Client: The target is the GIY-YIG domain of UvrABC system protein C from Coxiella burnetii: TGSGVYQIQDAQGKVIYVGKARNLQKRVSSYFRRQLDSKTQAMMAQVQSIQTTITRNENEALLLEASFIKQFRPRYNV

The starting antibody Fv, numbered sequentially along each chain, is: VH: QVQLVQSGAEVKKPGSSVKVSCKASGYTRNNLGSEWVRQAPGQGLEWMGIIIPIIRITDYNQRFKGRVTITADESTSTAYMELSSLRSEDTAVYYCARLEISEDDTQLLWGQGTLVTVSS VL: DIVMTQTPLSLSVTPGQPASISCRSSQSLVDDEGDTYLHWYLQKPGQSPQLLIYEASNRFSGVPDRFSGSGSGTDFTLKISRVEAEDVGVYYCMQSLQNPATFGQGTKLEIK

Predicted complex (target, then binder):
């Protein structure tokens, strides 16, 4: 997979989580084979859509991720 | 309580296709997708593929490339697996598994299985 | 494909006695971040498979603590400390590191 950032949005379009795209498929696929913690369960119960933004490299993805976290203050990022 | 119900047993001729449905009934939770596994009589489990619509992924076991198609209809909470160009070695019980998530709980559910028999 | 080899293929156990099932993979199931992609399933007679142990050693919700998983790399073990009648069925190890996901041949556990 390529470098980038994903945003998880709820039914109102609010960004509730931001993460790096290279991990997205692996993370979501793993949910079929594990017990979810309560935070992940609550987040995934609210998910409506996931948006991905492609970046040139992992350094740009890291910076964009930080920028989105500052901008959106997503509920499920700590 | 949510249950997965699969379509009924089918008898098919070689060269034909079969489409197995897998529907969640009862209270609908946030569904992430479905995973499909089959089991030939007296044999072990064989992974067929997975669909995860929210991240736009469909991934198949290469042994079935070109013959298997997995789809989802979110409006009816139903997933489908279609296997084409059937051969006698495709005789098996076909299972779907789905992950259903709500604020109250998470359930990893399996359908009851669908026997597909391929014989001439 | 990653080949998963289970031993034994069949086990007959007196209730209350321990049972142990081995699973060996044809290559390491640990990814570059140190996560292990080995899982154990139980298929009880006439039922669909159910997840028992995920990521080598973690019990899934509702699984009794008499079940434990261990191992790393290519060699894994499922143990039942005291077998009960409800534990009968076929046990499968499964890897999810690479497409296609693959299962072991299964180990049938019966009560003596």
């Amino acid at each position: 997979t390529g470098s980038g950032v994903y945003q998880i949005q709820d039914a109102q379009g609010k960004v509730i989580y931001v993460g790096k795209a290279r991990n997205l498929q692996k993370r979501v696929s793993s949910y079929f084979r594990r017990q979810l913690d309560s935070k992940t369960q609550a987040m995934m119960a609210q998910v409506q859509s996931i948006q991905t933004t492609i970046t040139r490299n992992e350094n740009e993805a890291l910076l964009l991720e930080a920028s989105f976290i500052k901008q959106f203050r997503p509920r499920y990022n700590v | 309580q949510v249950q997965l119900v699969q379509s009924g047993a089918e008898v098919k001729k070689p060269g034909s296709s079969v489409k197995v449905s897998c529907k969640a009934s009862g209270y609908t939770r946030n569904n992430l997708g479905s995973e499909w596994v089959r089991q030939a009589p007296g044999q072990g489990l064989e992974w067929m593929g997975i669909i995860i619509p929210i991240i736009r992924i469909t991934d198949y076991n290469q042994r079935f490339k070109g013959r298997v198609t997995i789809t989802a209809d979110e409006s009816t909470s139903t997933a489908y697996m279609e296997l084409s160009s059937l051969r006698s070695e495709d005789t098996a019980v076909y299972y779907c598994a789905r992950l259903e998530i709500s604020e109250d709980d998470t359930q990893l559910l399996w359908g009851q299985g669908t026997l597909v028999t391929v014989s001439s | 494909d990653i080949v998963m080899t289970q031993t034994p293929l069949s086990l007959s156990v007196t209730p209350g006695q321990p049972a142990s099932i081995s699973c060996r993979s044809s290559q390491s199931l640990v990814d570059d971040e140190g996560d292990t992609y080995l899982h154990w399933y139980l298929q009880k007679p006439g039922q669909s498979p159910q997840l028992l142990i995920y990521e080598a050693s973690n019990r899934f919700s509702g699984v009794p603590d008499r079940f434990s998983g261990s191992g790393s790399g290519t060699d894994f073990t499922l143990k039942i400390s005291r077998v009960e009648a409800e534990d009968v069925g076929v046990y499968y190890c499964m890897q999810s590191l690479q497409n296609p996901a693959t299962f072991g041949q299964g180990t049938k556990l019966e009560i003596k």

Consultant: All structures and changes in binding here are predictions, not measurements.

Client: What does heavy-chain E103->N do?

Consultant: It ranks worse than the start. The glutamate, in CDR-H3, makes a backbone hydrogen bond to target Q41, whereas asparagine only grazes Q41 and A45. The start remains the running best.

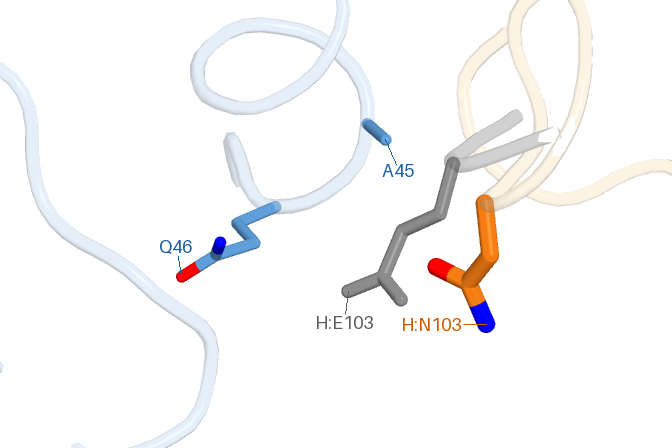
Heavy-chain E103->N near target A45 and Q46, with the old side chain gray, the new one orange and target residues blue. Each close-up shows one of several predicted models, with close polar atoms joined by dashes; the text counts only contacts that most of the models share.

Client: And heavy-chain L32->G + I55->L?

Consultant: The modelled interaction gets weaker. In CDR-H1, glycine gives up leucine's packing against target Y31, F32 and M44. In CDR-H2, position 55 keeps target V28 but trades L24 and Q25 for F32 and I50 as the pose shifts. Either substitution could be responsible.

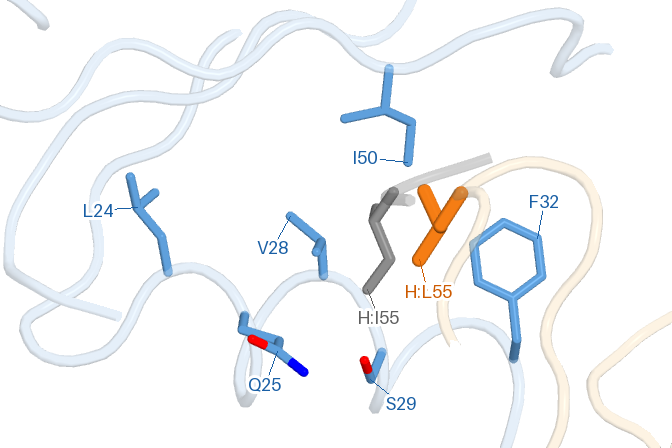
Heavy-chain I55->L among target L24, Q25, V28, F32 and I50.

Client: What about heavy-chain I57->L?

Consultant: It is predicted to bind more tightly and becomes the running best. Both side chains rest against Q25 on a target helix, while heavy-chain S102 gains a backbone hydrogen bond to target Q41. Leucine's different branching may fit this surface better.

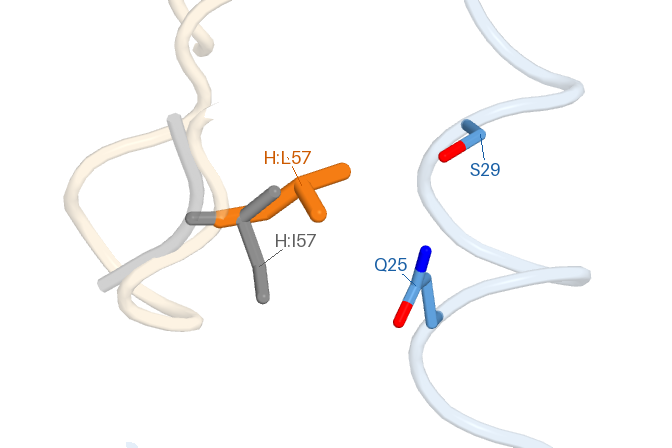
Heavy-chain I57->L beside target Q25 and S29.

Client: How does heavy-chain N31->R + T106->S fare?

Consultant: It ranks about the same and is not kept. Neither residue at position 31 engages the target steadily. At 106, serine retains a hydroxyl and preserves threonine's hydrogen bonds to target Q41 and its packing against L36.

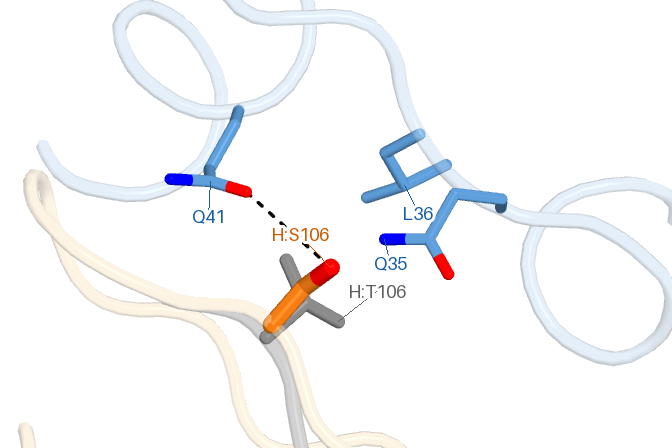
Heavy-chain T106->S with target Q35, L36 and Q41.

Client: And heavy-chain L99->N?

Consultant: Predicted binding hardly changes, so leucine stays. This CDR-H3 residue lies against target Y31 and F32. In a shifted pose, asparagine still meets F32 and hydrogen-bonds to the backbone of target F32, R33 and R34, but heavy-chain N30 loses its bonds to the target backbone. The gains and losses may cancel.

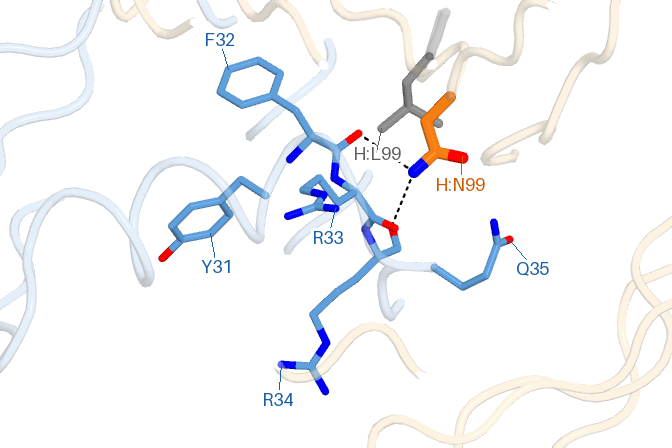
Heavy-chain L99->N alongside target Y31 through Q35.

Client: What happens with light-chain F60->Y?

Consultant: This step ranks slightly better and is carried forward. Either ring, in CDR-L2, sits against target loop residues R34 and Q35. The added hydroxyl may suit those polar neighbours, though no new contact explains the gain.

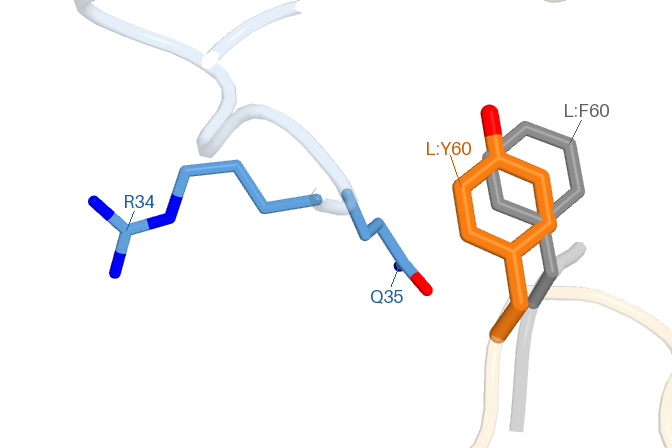
Light-chain F60->Y beside target R34 and Q35.

Client: How about heavy-chain N31->R + light-chain N99->D?

Consultant: The ranking is essentially level, and the pair is dropped. The arginine finds no steady partner. Aspartate, in CDR-L3, forms a salt bridge to target R33 where asparagine had no stable contact. However, the pose moves and heavy-chain L32 leaves target V28 and Y31, perhaps offsetting the bridge.

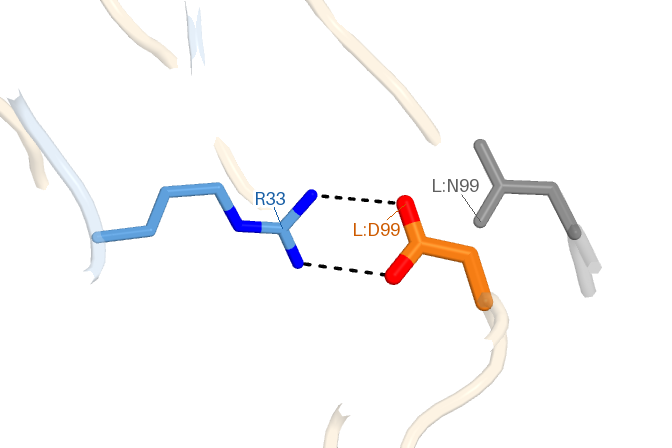
Light-chain N99->D with target R33.

Client: And heavy-chain I101->V + S102->Y?

Consultant: The design is predicted to bind far more weakly. Isoleucine spans Q41, M44 and A45 on a target helix, while the shorter valine reaches only A45. Serine brushes that helix, and tyrosine makes no lasting contact. Lost packing is a plausible cause, but the substitutions are not separated.

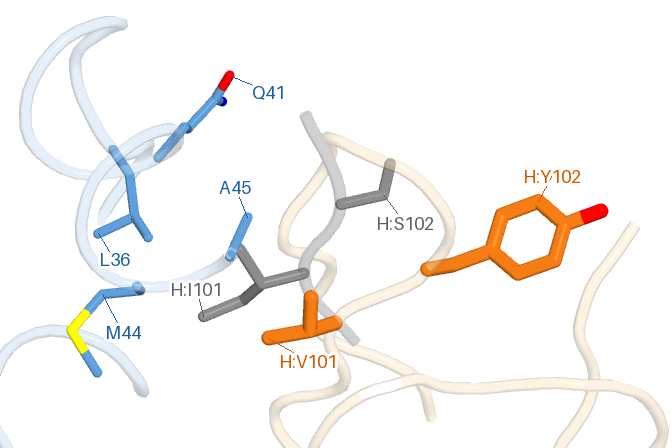
Heavy-chain I101->V + S102->Y with target L36, Q41, M44 and A45.

Client: What does heavy-chain N31->R + G33->S give?

Consultant: It ranks worse than the running best. Unlike asparagine, the arginine lies against target V47 and Q48 and bonds to the V47 backbone. Serine, like glycine, only skims target F32. The pose shifts and heavy-chain N30 loses its bonds to target M44 and V47, so the new contacts may come at the expense of existing ones.

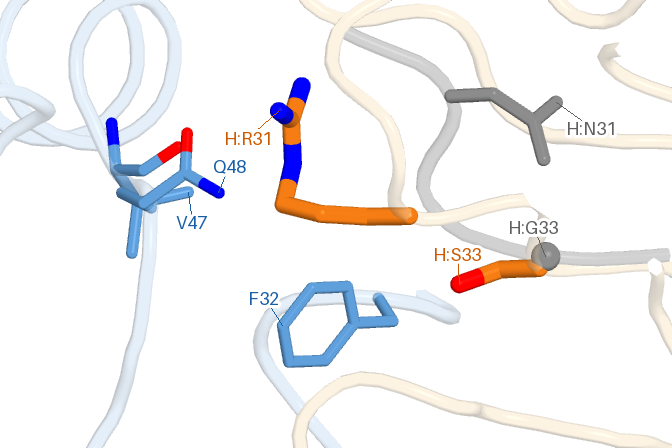
Heavy-chain N31->R + G33->S near target F32, V47 and Q48, with the old binder overlaid on the new pose.

Client: And heavy-chain G33->S + T106->S?

Consultant: The modelled interaction gets slightly stronger, making this the running best. Position 33 goes from grazing target F32 to hydrogen-bonding with its backbone. Position 106 keeps its backbone bond to target Q41 but loses its other Q41 bond and its L36 packing. The binder resettles, bringing heavy-chain I50 and I52 against target R33. Neither substitution can be credited alone.

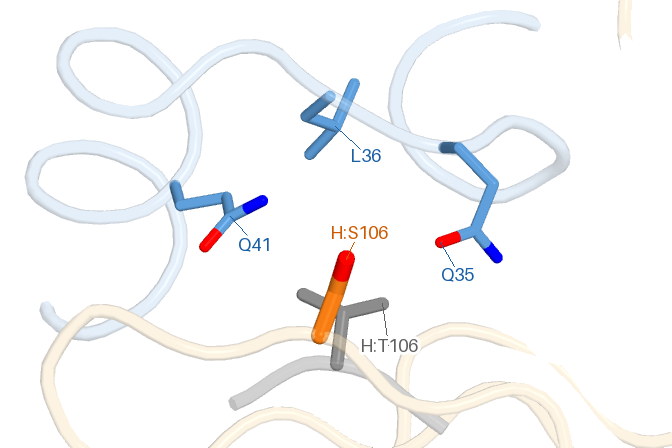
Heavy-chain T106->S near target Q35, L36 and Q41.

Client: What about light-chain Y37->L?

Consultant: Binding is predicted to weaken. This CDR-L1 tyrosine hydrogen-bonds to target R34, which leucine can only lean against. Heavy-chain S33 also loses its bond to target F32. The tyrosine's polar tip probably matters.

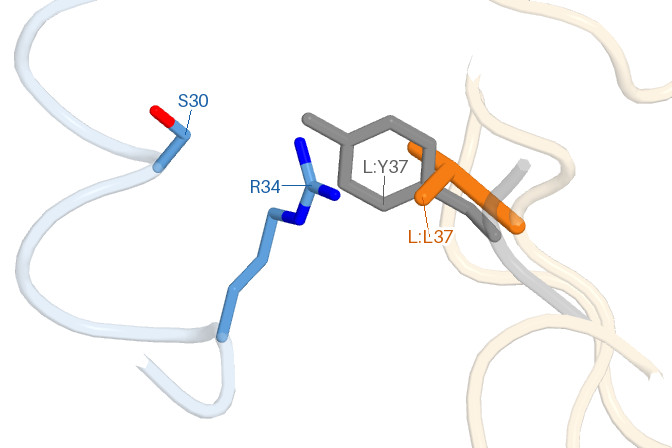
Light-chain Y37->L beside target S30 and R34.

Client: How does heavy-chain N30->T + light-chain N99->W do?

Consultant: It ranks far worse. Threonine loses the heavy-chain asparagine's bond to the backbone of target A45. The light-chain asparagine by now hydrogen-bonds to target R33, and bulky tryptophan replaces that with packing against S29 and R33. Either lost polar contact could contribute.

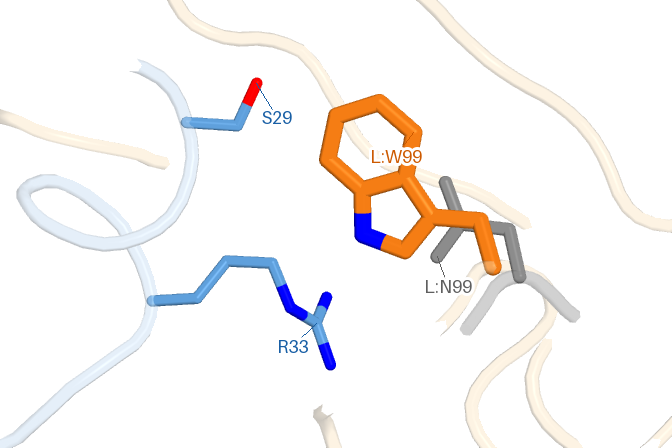
Light-chain N99->W with target S29 and R33.

Client: And heavy-chain S106->N?

Consultant: The modelled interaction holds about steady, and serine stays. Asparagine loses the backbone bond to target Q41 and merely brushes Q35. New contacts from heavy-chain N30 and L32 may compensate.

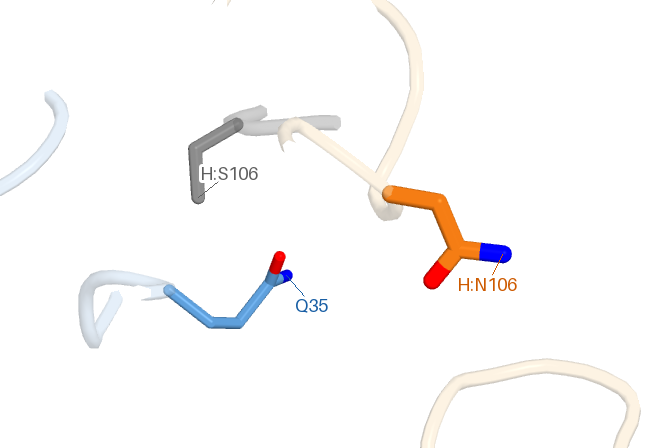
Heavy-chain S106->N near target Q35, with the old binder overlaid on the new pose.

Client: What happens with heavy-chain L32->A?

Consultant: It ranks much the same and is not adopted. Leucine touches target F32 and alanine has no steady contact, but heavy-chain S33 and I101 now pack against that ring, possibly covering the loss.

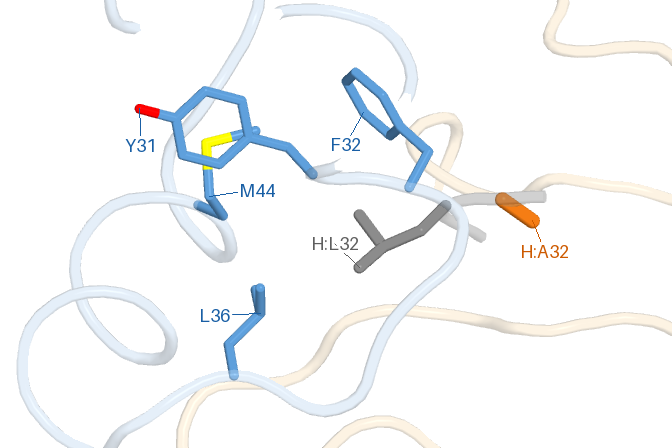
Heavy-chain L32->A among target Y31, F32, L36 and M44.

Client: How about heavy-chain D104->Y?

Consultant: This one is predicted to bind more weakly. Aspartate hardly reaches target Q41, while tyrosine makes a backbone hydrogen bond to it, so the local contacts don't explain the drop. Losses elsewhere, including the bond from heavy-chain N30 to target A45, may count, as may removing a negative charge.

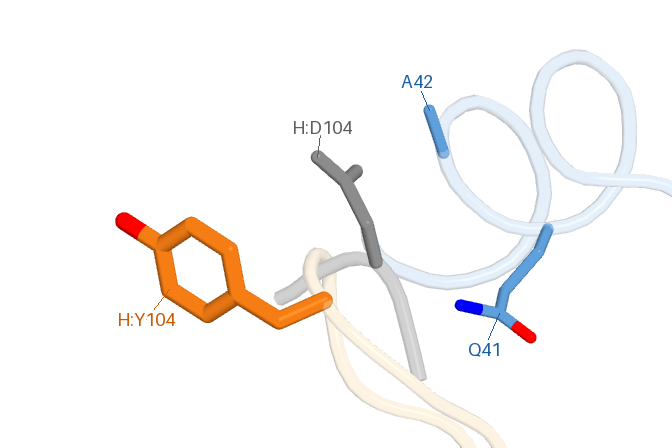
Heavy-chain D104->Y beside target Q41 and A42.

Client: And heavy-chain I54->L?

Consultant: The ranking barely moves, so the running best stands. Both side chains cover target F32 and V47, with leucine also reaching Q48. Either hydrophobic shape seems acceptable.

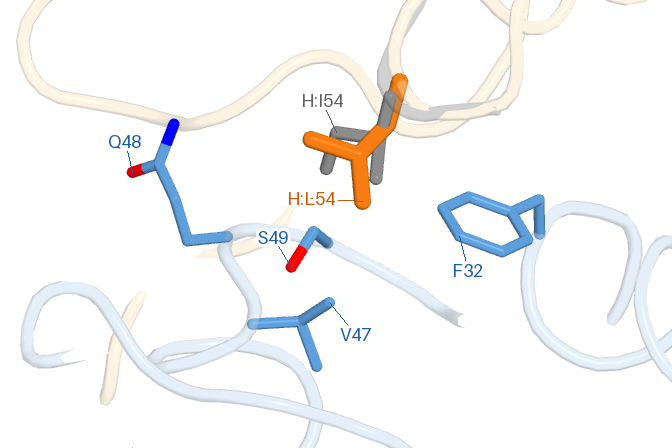
Heavy-chain I54->L with target F32, V47, Q48 and S49.

Client: What does heavy-chain E103->G do?

Consultant: The modelled interaction gets weaker. Glutamate now only skirts target Q41, A42 and A45, and glycine only A45, so direct contacts explain little. Nearby, heavy-chain I101 loses target Q41. Since asparagine also ranks worse here, glutamate may support the loop's shape or complement the positively charged target.

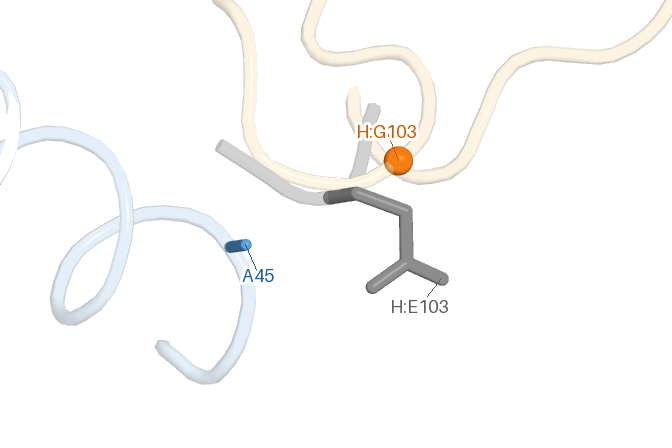
Heavy-chain E103->G near target A45.

Client: Which design is best overall?

Consultant: The one carrying heavy-chain G33->S + I57->L + T106->S and light-chain F60->Y. It ranks far better than the start, with a confidently predicted interface: VH: QVQLVQSGAEVKKPGSSVKVSCKASGYTRNNLSSEWVRQAPGQGLEWMGIIIPIIRLTDYNQRFKGRVTITADESTSTAYMELSSLRSEDTAVYYCARLEISEDDSQLLWGQGTLVTVSS VL: DIVMTQTPLSLSVTPGQPASISCRSSQSLVDDEGDTYLHWYLQKPGQSPQLLIYEASNRYSGVPDRFSGSGSGTDFTLKISRVEAEDVGVYYCMQSLQNPATFGQGTKLEIK

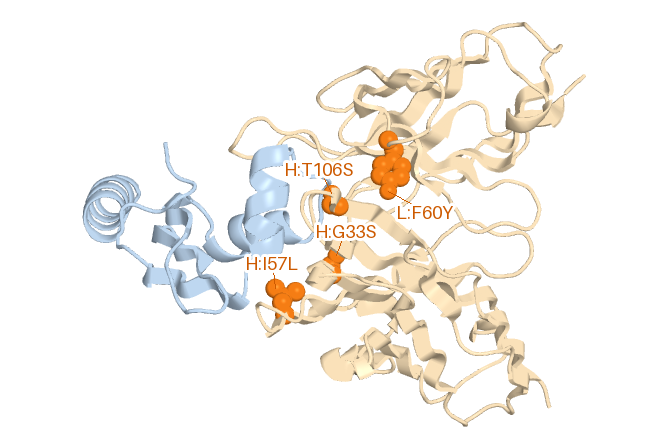
The final complex, with the target pale blue, the binder pale orange and side chains that differ from the start as orange spheres.

Client: What does this target want from a binder?

Consultant: The predictions favor aliphatic side chains at heavy-chain 50, 52, 54 and 55, which together cover target V28, F32, R33, V47 and I50, and leucine at heavy-chain 57 against target Q25. Heavy-chain L99 lies along target R33 and R34, and heavy-chain I101 against target Q41 and M44. The small polar heavy-chain N30 and S33 bond to the target backbone.

The target's arginines take acidic and hydrogen-bonding partners: heavy-chain E35 and light-chain N99 for R33, and light-chain D35, E55 and Y37 for R34, although no step varies those acids. Tyrosine is slightly preferred at light-chain 60, beside target Q35.

The predictions disfavor replacing the acids at heavy-chain 103 and 104, or putting leucine at light-chain 37. The largest losses come with pairs, heavy-chain I101->V + S102->Y and heavy-chain N30->T + light-chain N99->W, so both are best avoided. An added hydrogen bond or salt bridge need not improve predicted binding when other contacts are lost along with it.